# Fitting a helical minibinder to cingulin

A tryptophan sits among methionine, isoleucine and phenylalanine side chains on the helices of our target, a Streptococcus protein annotated as cingulin (possibly just one domain of it). This oily patch belongs to a long site dotted with charged residues.

Target sequence: MEIQKKIDRLDDDHIAFRKKVSEYEWDYQDMRREAKNVSEQMSEWILSFCRNSPDTVPSYELRQIEENREIFERKIQRYEERLNKTYHEENRIYNKKLEELEKEKKNS

Starting binder, 66 residues: DELKEARDAFREFIRLTASIVFSPIIRELKRPGDGGDDDEVREALEEIIKFAEERIKKRKFERDRQ

The binder's first helix ran the length of the site, from target Tyr24 and Tyr79 to target Phe49, while its second helix covered target Trp45. A script chose the substitutions, applying each set to the best design so far, called the reference. Every structure and every verdict on binding here came from computation, not measurement.

## Mutant 1: L3H, A9R, F10L, F13Y

Following L3H, A9R, F10L and F13Y, the binder was predicted to bind far less tightly. These first-helix positions kept their old partners, and each of His3, Arg9 and Tyr13 added a hydrogen bond. However, Arg9 brought positive charge near target Lys75, and Tyr13 put a hydroxyl beside target Ala35. Repulsion and the cost of burying polar groups may have outweighed the new bonds.

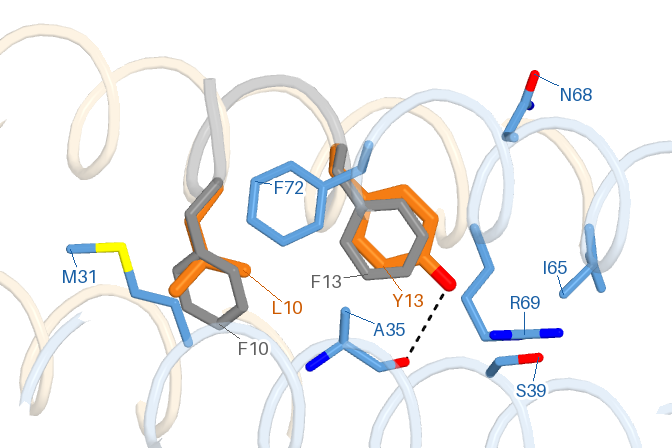
F13Y and F10L near target Met31, Ala35 and Phe72, with old side chains in gray, new ones in orange and target residues in blue. In every panel, a dashed line is a polar contact in that particular model; some don't hold up in repeat predictions, and the text doesn't count them.

## Mutant 2: E2S, E5Q, F10Y, R31Y

The combination of E2S, E5Q, F10Y and R31Y brought a predicted loss in binding. Ser2 traded a salt bridge with target Arg82 for a hydrogen bond, while Gln5 still held target Tyr79. Tyr10 lost target Ala35, and Tyr31, in the loop between the helices, let go of target Ser53. These small losses may have added up.

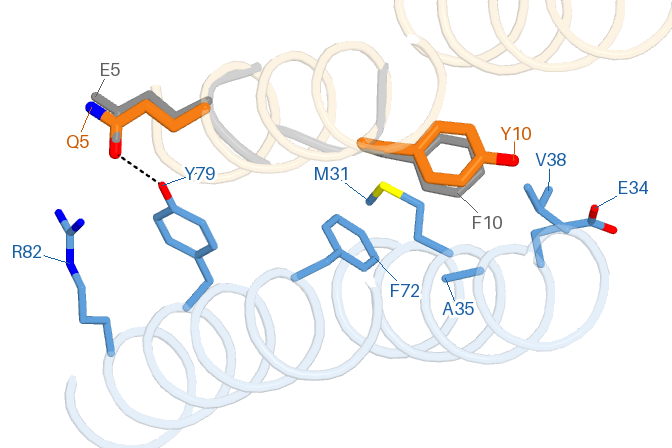
F10Y and E5Q with target Met31, Ala35, Phe72 and Tyr79.

## Mutant 3: R7W, I20G, K58V

When R7W, I20G and K58V were introduced, modelled binding weakened sharply. Trp7 lay against target Asp27 and Met31 but could not reproduce arginine's salt bridge to the aspartate. Gly20 gave up isoleucine's packing against target Glu61, Gln64 and Ile65, and glycine also tends to loosen helices. Val58, in the tail, removed only a glancing contact. The binder shifted on the target.

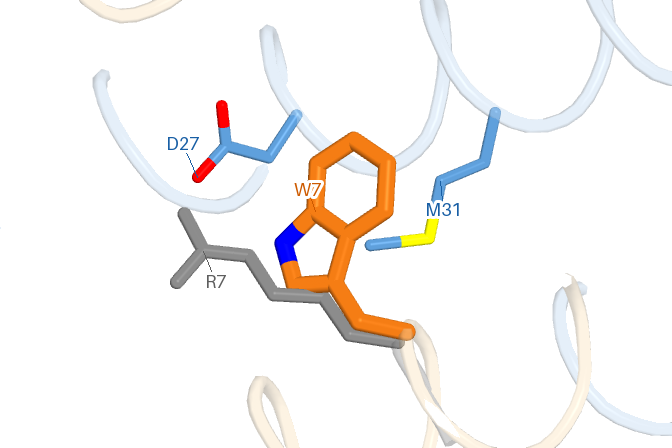
R7W beside target Asp27 and Met31.

## Mutant 4: L3R, R7I, I20Y

According to the model, L3R, R7I and I20Y likely diminished binding greatly. It could not place the binder reliably, so the new contacts are unknown. The mutant put a charge where Leu3 had nestled against target Tyr24 and Tyr28, and removed the charge that paired with target Asp27. Either could have hurt, as could the bulkier Tyr20.

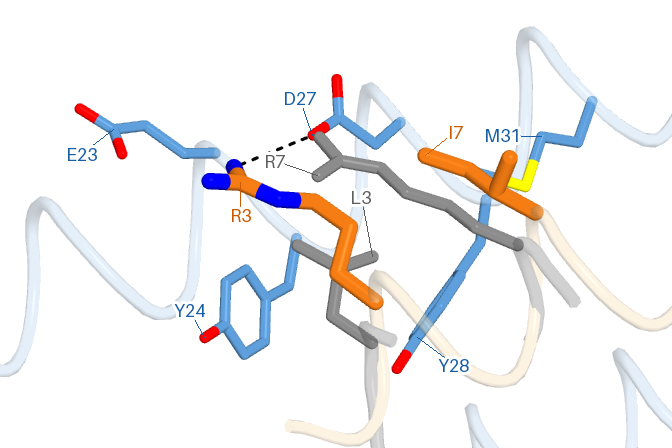
L3R and R7I with target Tyr24, Asp27, Tyr28 and Met31.

## Mutant 5: E28L

Following E28L, the binder was expected to bind about as tightly as the reference. At the end of the first helix, leucine kept glutamate's packing on target Phe49 but lost its hydrogen bond to target Ser53, which was apparently dispensable.

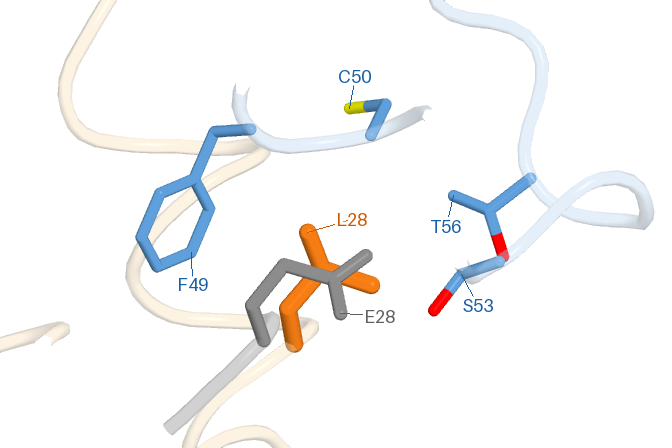
E28L near target Phe49 and Ser53.

## Mutant 6: R31H

For R31H, the computed consequence for complex formation was little or no difference. Arg31 had reached from the binder's loop to target Ser53, whereas the shorter histidine found no lasting partner. Exposed hydrogen bonds compete with water, which may explain why this one mattered so little.

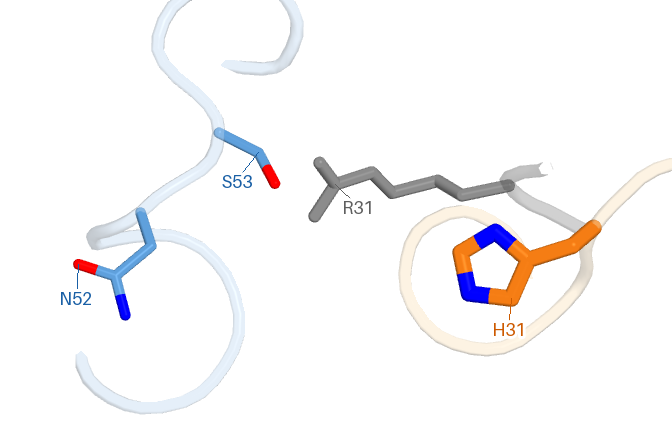
R31H near target Asn52 and Ser53.

## Mutant 7: A6K, R7F, R31M

With A6K, R7F and R31M introduced, predicted binding fell steeply. No trustworthy arrangement emerged. Ala6 had fitted against target Tyr28 and Tyr79, where a long, charged lysine may not have had room, and Phe7 could offer no charge to target Asp27. Met31 seemed a lesser suspect, given mutant 6.

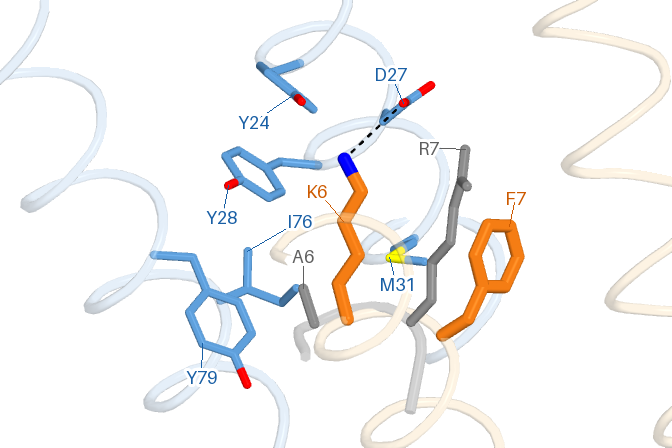
A6K and R7F with target Tyr28, Asp27, Met31 and Tyr79.

## Mutant 8: K57D

The model indicated that K57D likely enhanced binding, and this mutant became the reference. Neither lysine nor aspartate at this tail position held on to the target, although distant binder Arg31 gained a salt bridge with target Asp55. The charge reversal may have acted indirectly; the local contacts offered no explanation.

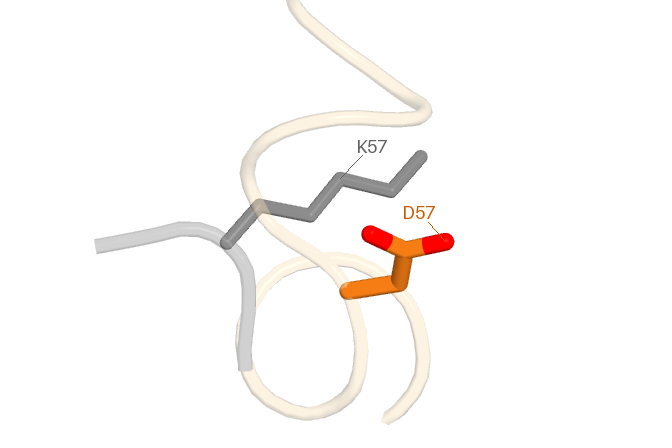
K57D, with no target residue close enough to be drawn.

## Mutant 9: E2D, S23N, P24A, V41L

Following E2D, S23N, P24A and V41L, the binder was predicted to bind more tightly, and all four were carried forward. Asp2 preserved the salt bridge to target Arg82, Leu41 in the second helix stayed on target Phe49, and Asn23 remained out of contact. Ala24 kept target Ile46 but lost Glu61. Binder Thr17 gained a hydrogen bond to target Asn68, while Arg31's new bridge disappeared. Removing a proline may have steadied the first helix, but that change was never isolated.

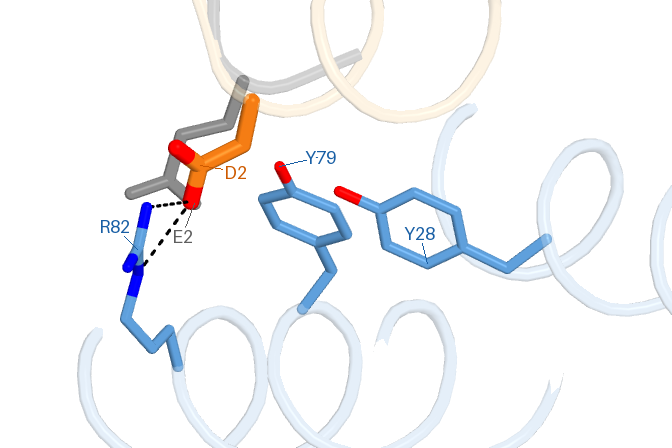
E2D with target Tyr28, Tyr79 and Arg82.

## Mutant 10: L3M, R7I, A44L, F51R

Together, L3M, R7I, A44L and F51R produced a computed loss in binding. Met3 kept leucine's partners, but Ile7 forfeited the salt bridge to target Asp27. On the second helix, Leu44 touched target Trp45 instead of Phe49, and Arg51 abandoned phenylalanine's packing on target Val38, Gln41, Met42 and Trp45. A charged side chain probably suited that oily surface poorly.

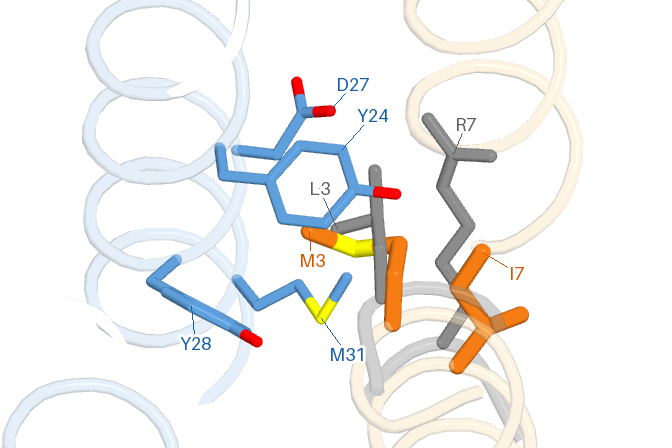
L3M and R7I with target Tyr24, Asp27, Tyr28 and Met31.

## Mutant 11: F13E, A24R, E40K, R55K

Once F13E, A24R, E40K and R55K were introduced, binding was predicted to be much weaker. The model settled on no dependable complex. Phe13 had lain among target Ala35, Val38 and Phe72, and Ala24 against target Ile46, so both substitutions put charges on nonpolar surface. They seemed likelier causes than those at binder positions 40 and 55, which had only brushed the target.

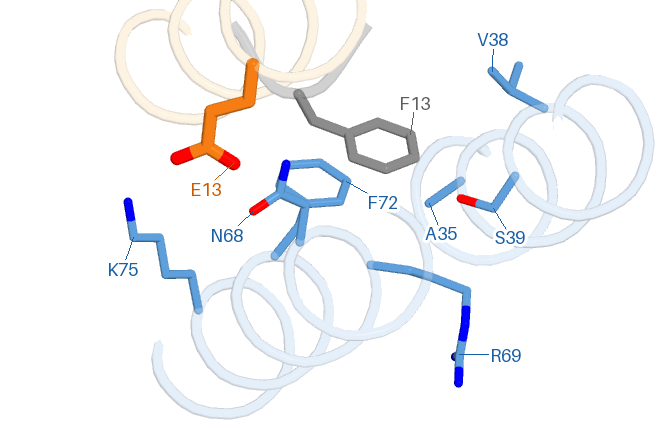
F13E among target Ala35, Val38, Arg69 and Phe72.

## Mutant 12: E5D, I20Y, R59K

By the model's account, E5D, I20Y and R59K likely diminished binding. The shorter Asp5 lost the hydrogen bond to target Tyr79. Tyr20 retained isoleucine's partners and added a hydrogen bond to target Gln64, while tail position 59 stayed unengaged. The lost bond or the ring's bulk could have been responsible.

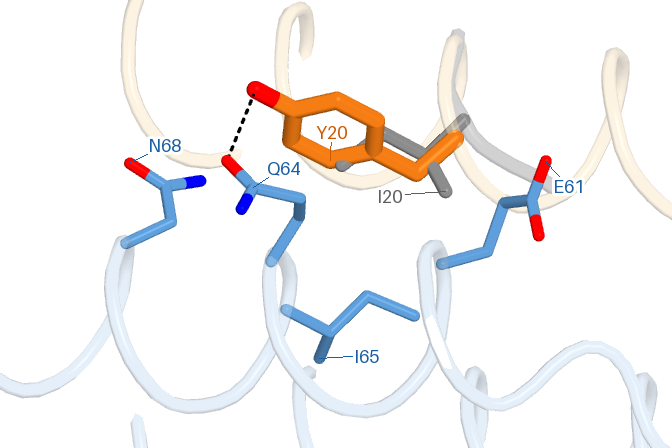
I20Y with target Glu61, Gln64 and Ile65.

## Mutant 13: F13M, V21A, R31E, R59Y

Following F13M, V21A, R31E and R59Y, predicted affinity stayed close to the reference. Met13 kept target Ala35, Arg69 and Phe72 but lost Val38 and Asn68, and Ala21 still reached target Met42 and Ile46. Glu31 dropped a hydrogen bond to target Thr56, while Tyr59 gained one to target Asp30 and packed on target Met31. Gains and losses may have cancelled.

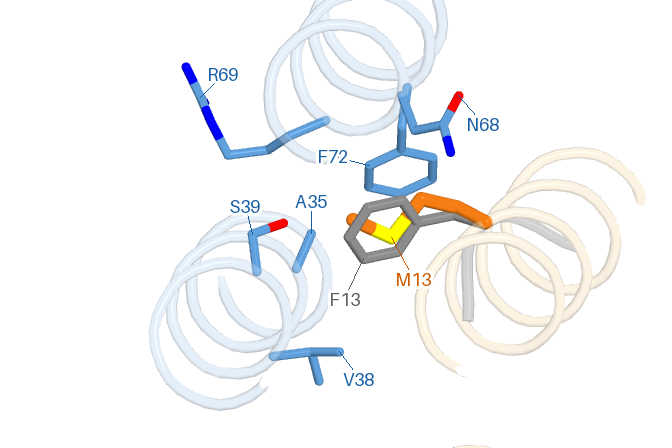
F13M among target Ala35, Val38, Arg69 and Phe72.

## Mutant 14: L3M

On its own, L3M made no appreciable difference to computed binding. Methionine, similarly sized and nonpolar, covered target Tyr24, Asp27 and Tyr28 as leucine had. This pointed to the other substitutions as the source of mutant 10's decline.

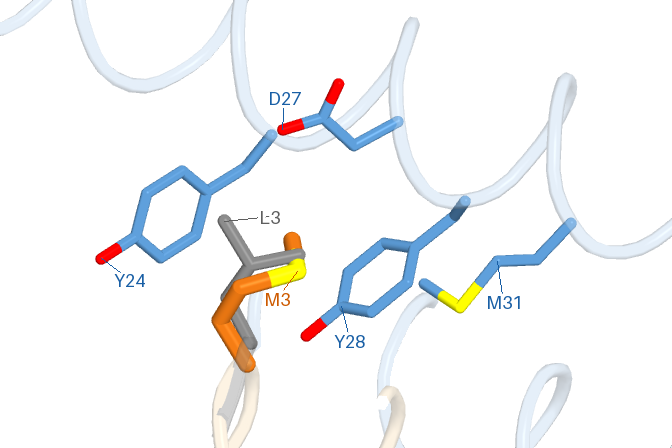
L3M against target Tyr24, Asp27 and Tyr28.

## Mutant 15: I20A, V21A, E28L, F51R

When I20A, V21A, E28L and F51R were introduced, modelled binding weakened. The binder shifted, with Ala21 keeping its partners and Leu28 spreading over target Phe49, Cys50, Thr56 and Pro58. But Ala20 only grazed the surface around target Ile65, and Arg51 again left the Trp45 patch. Extra packing at the edge apparently could not replace packing at the center.

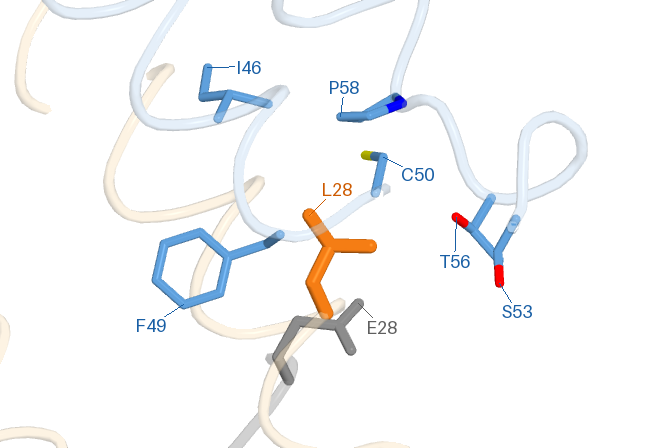
E28L with target Phe49, Cys50, Thr56 and Pro58.

## Mutant 16: F10W, V21A, D37N

The model suggested that F10W, V21A and D37N likely enhanced binding, making this the new reference. Trp10 kept target Glu34, Ala35 and Phe72 and exchanged target Met31 for Val38. Ala21 stayed on target Met42 and Ile46, while nearby binder Ala18 and Ala24 picked up target Met42 and Glu61, respectively. Loop residue Asn37 made no lasting contact. The helix may have seated more snugly, though no single substitution could be credited.

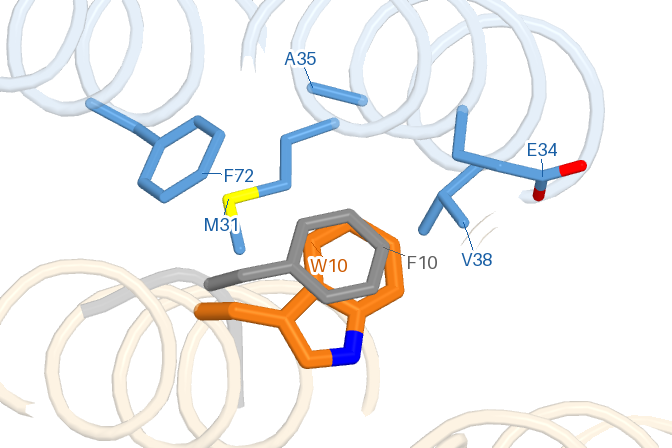
F10W among target Met31, Glu34, Ala35, Val38 and Phe72.

## Mutant 17: A21L, A44Y, I48F, F61L

Following A21L, A44Y, I48F and F61L, the binder was expected to bind far less tightly. Leu21 extended to target Trp45 and Phe49, Tyr44 added a hydrogen bond to target Ser48, and Phe48 stayed on target Met42 and Trp45. Yet binder Ala18, Ala24 and Ile25 each lost a contact, suggesting that the larger side chains crowded the patch. In the tail, Leu61 also gave up target Asp30 and Met31.

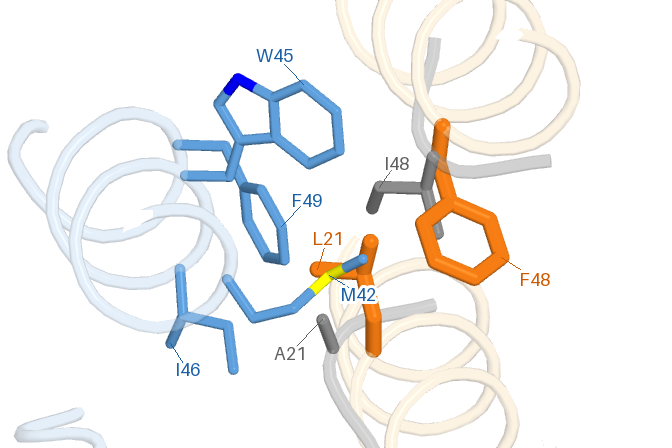
A21L and I48F with target Met42, Trp45, Ile46 and Phe49.

## Mutant 18: R27N

For R27N, the predicted effect on complex formation was negligible. Late in the first helix, asparagine lost arginine's salt bridge to target Glu61, and binder Ala24 slipped off the same residue. This peripheral charge pair seemed to contribute little.

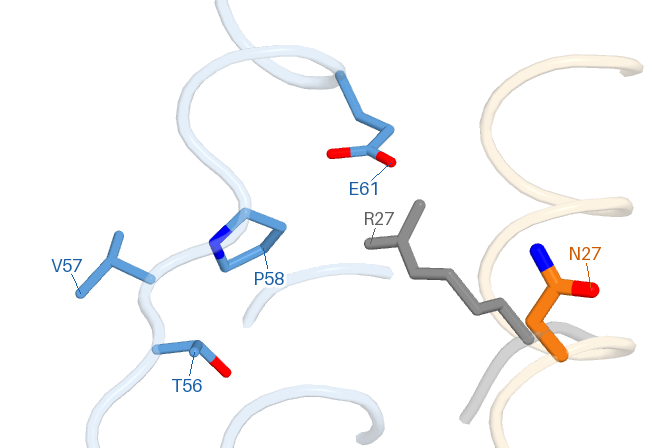
R27N near target Pro58 and Glu61.

## Mutant 19: W10F, L16A, R27K

With W10F, L16A and R27K introduced, computed binding stayed about the same. Phe10 regained target Met31 in place of Val38, Ala16 skimmed target Asn68 as leucine had, and Lys27 maintained the bridge to target Glu61. Either ring appeared to serve at position 10, a caution against crediting tryptophan alone for mutant 16.

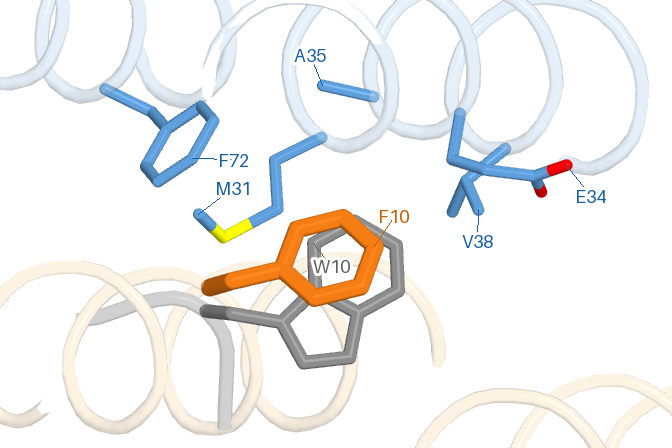
W10F among target Met31, Ala35, Val38 and Phe72.

## What this target wants

The best design was mutant 16, carrying E2D, F10W, V21A, S23N, P24A, D37N, V41L and K57D. It was predicted to bind far better than the start, with a confidently modelled interface.

Final binder: DDLKEARDAWREFIRLTASIAFNAIIRELKRPGDGGNDDELREALEEIIKFAEERIDKRKFERDRQ

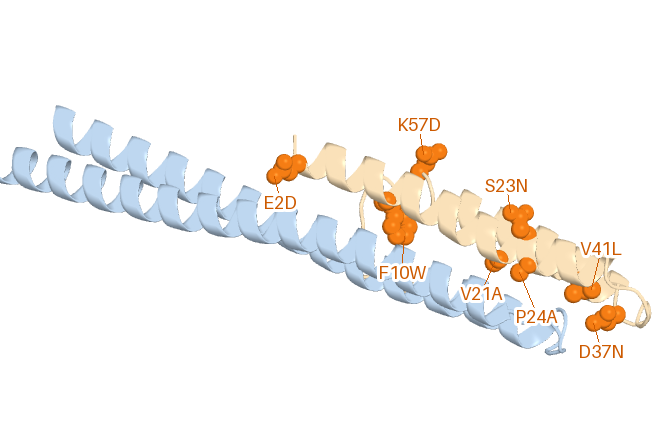
The final complex, with the target in pale blue, the binder in pale orange and side chains that differ from the start as orange spheres.

The predictions favored a nonpolar stripe along the binder's first helix: leucine or methionine at 3, tryptophan or phenylalanine at 10, phenylalanine or perhaps methionine at 13, and isoleucine at 20. Small residues suited positions 6, 21 and 24. On the second helix, Ile48 and Phe51 covered target Met42 and Trp45.

Among polar contacts, the predictions favored Arg7 facing target Asp27, an acid at 2 facing target Arg82, and Glu5 reaching target Tyr79. Every mutant that replaced Arg7, Ile20 or Phe51 fared worse, although none of those changes was tested alone. Binder positions 27, 28 and 31 were forgiving, and aspartate was preferred to lysine at 57 without touching the target.

The predictions argued against charges on the nonpolar face, stripping away central packing, and piling bulky side chains around target Trp45 and Phe49.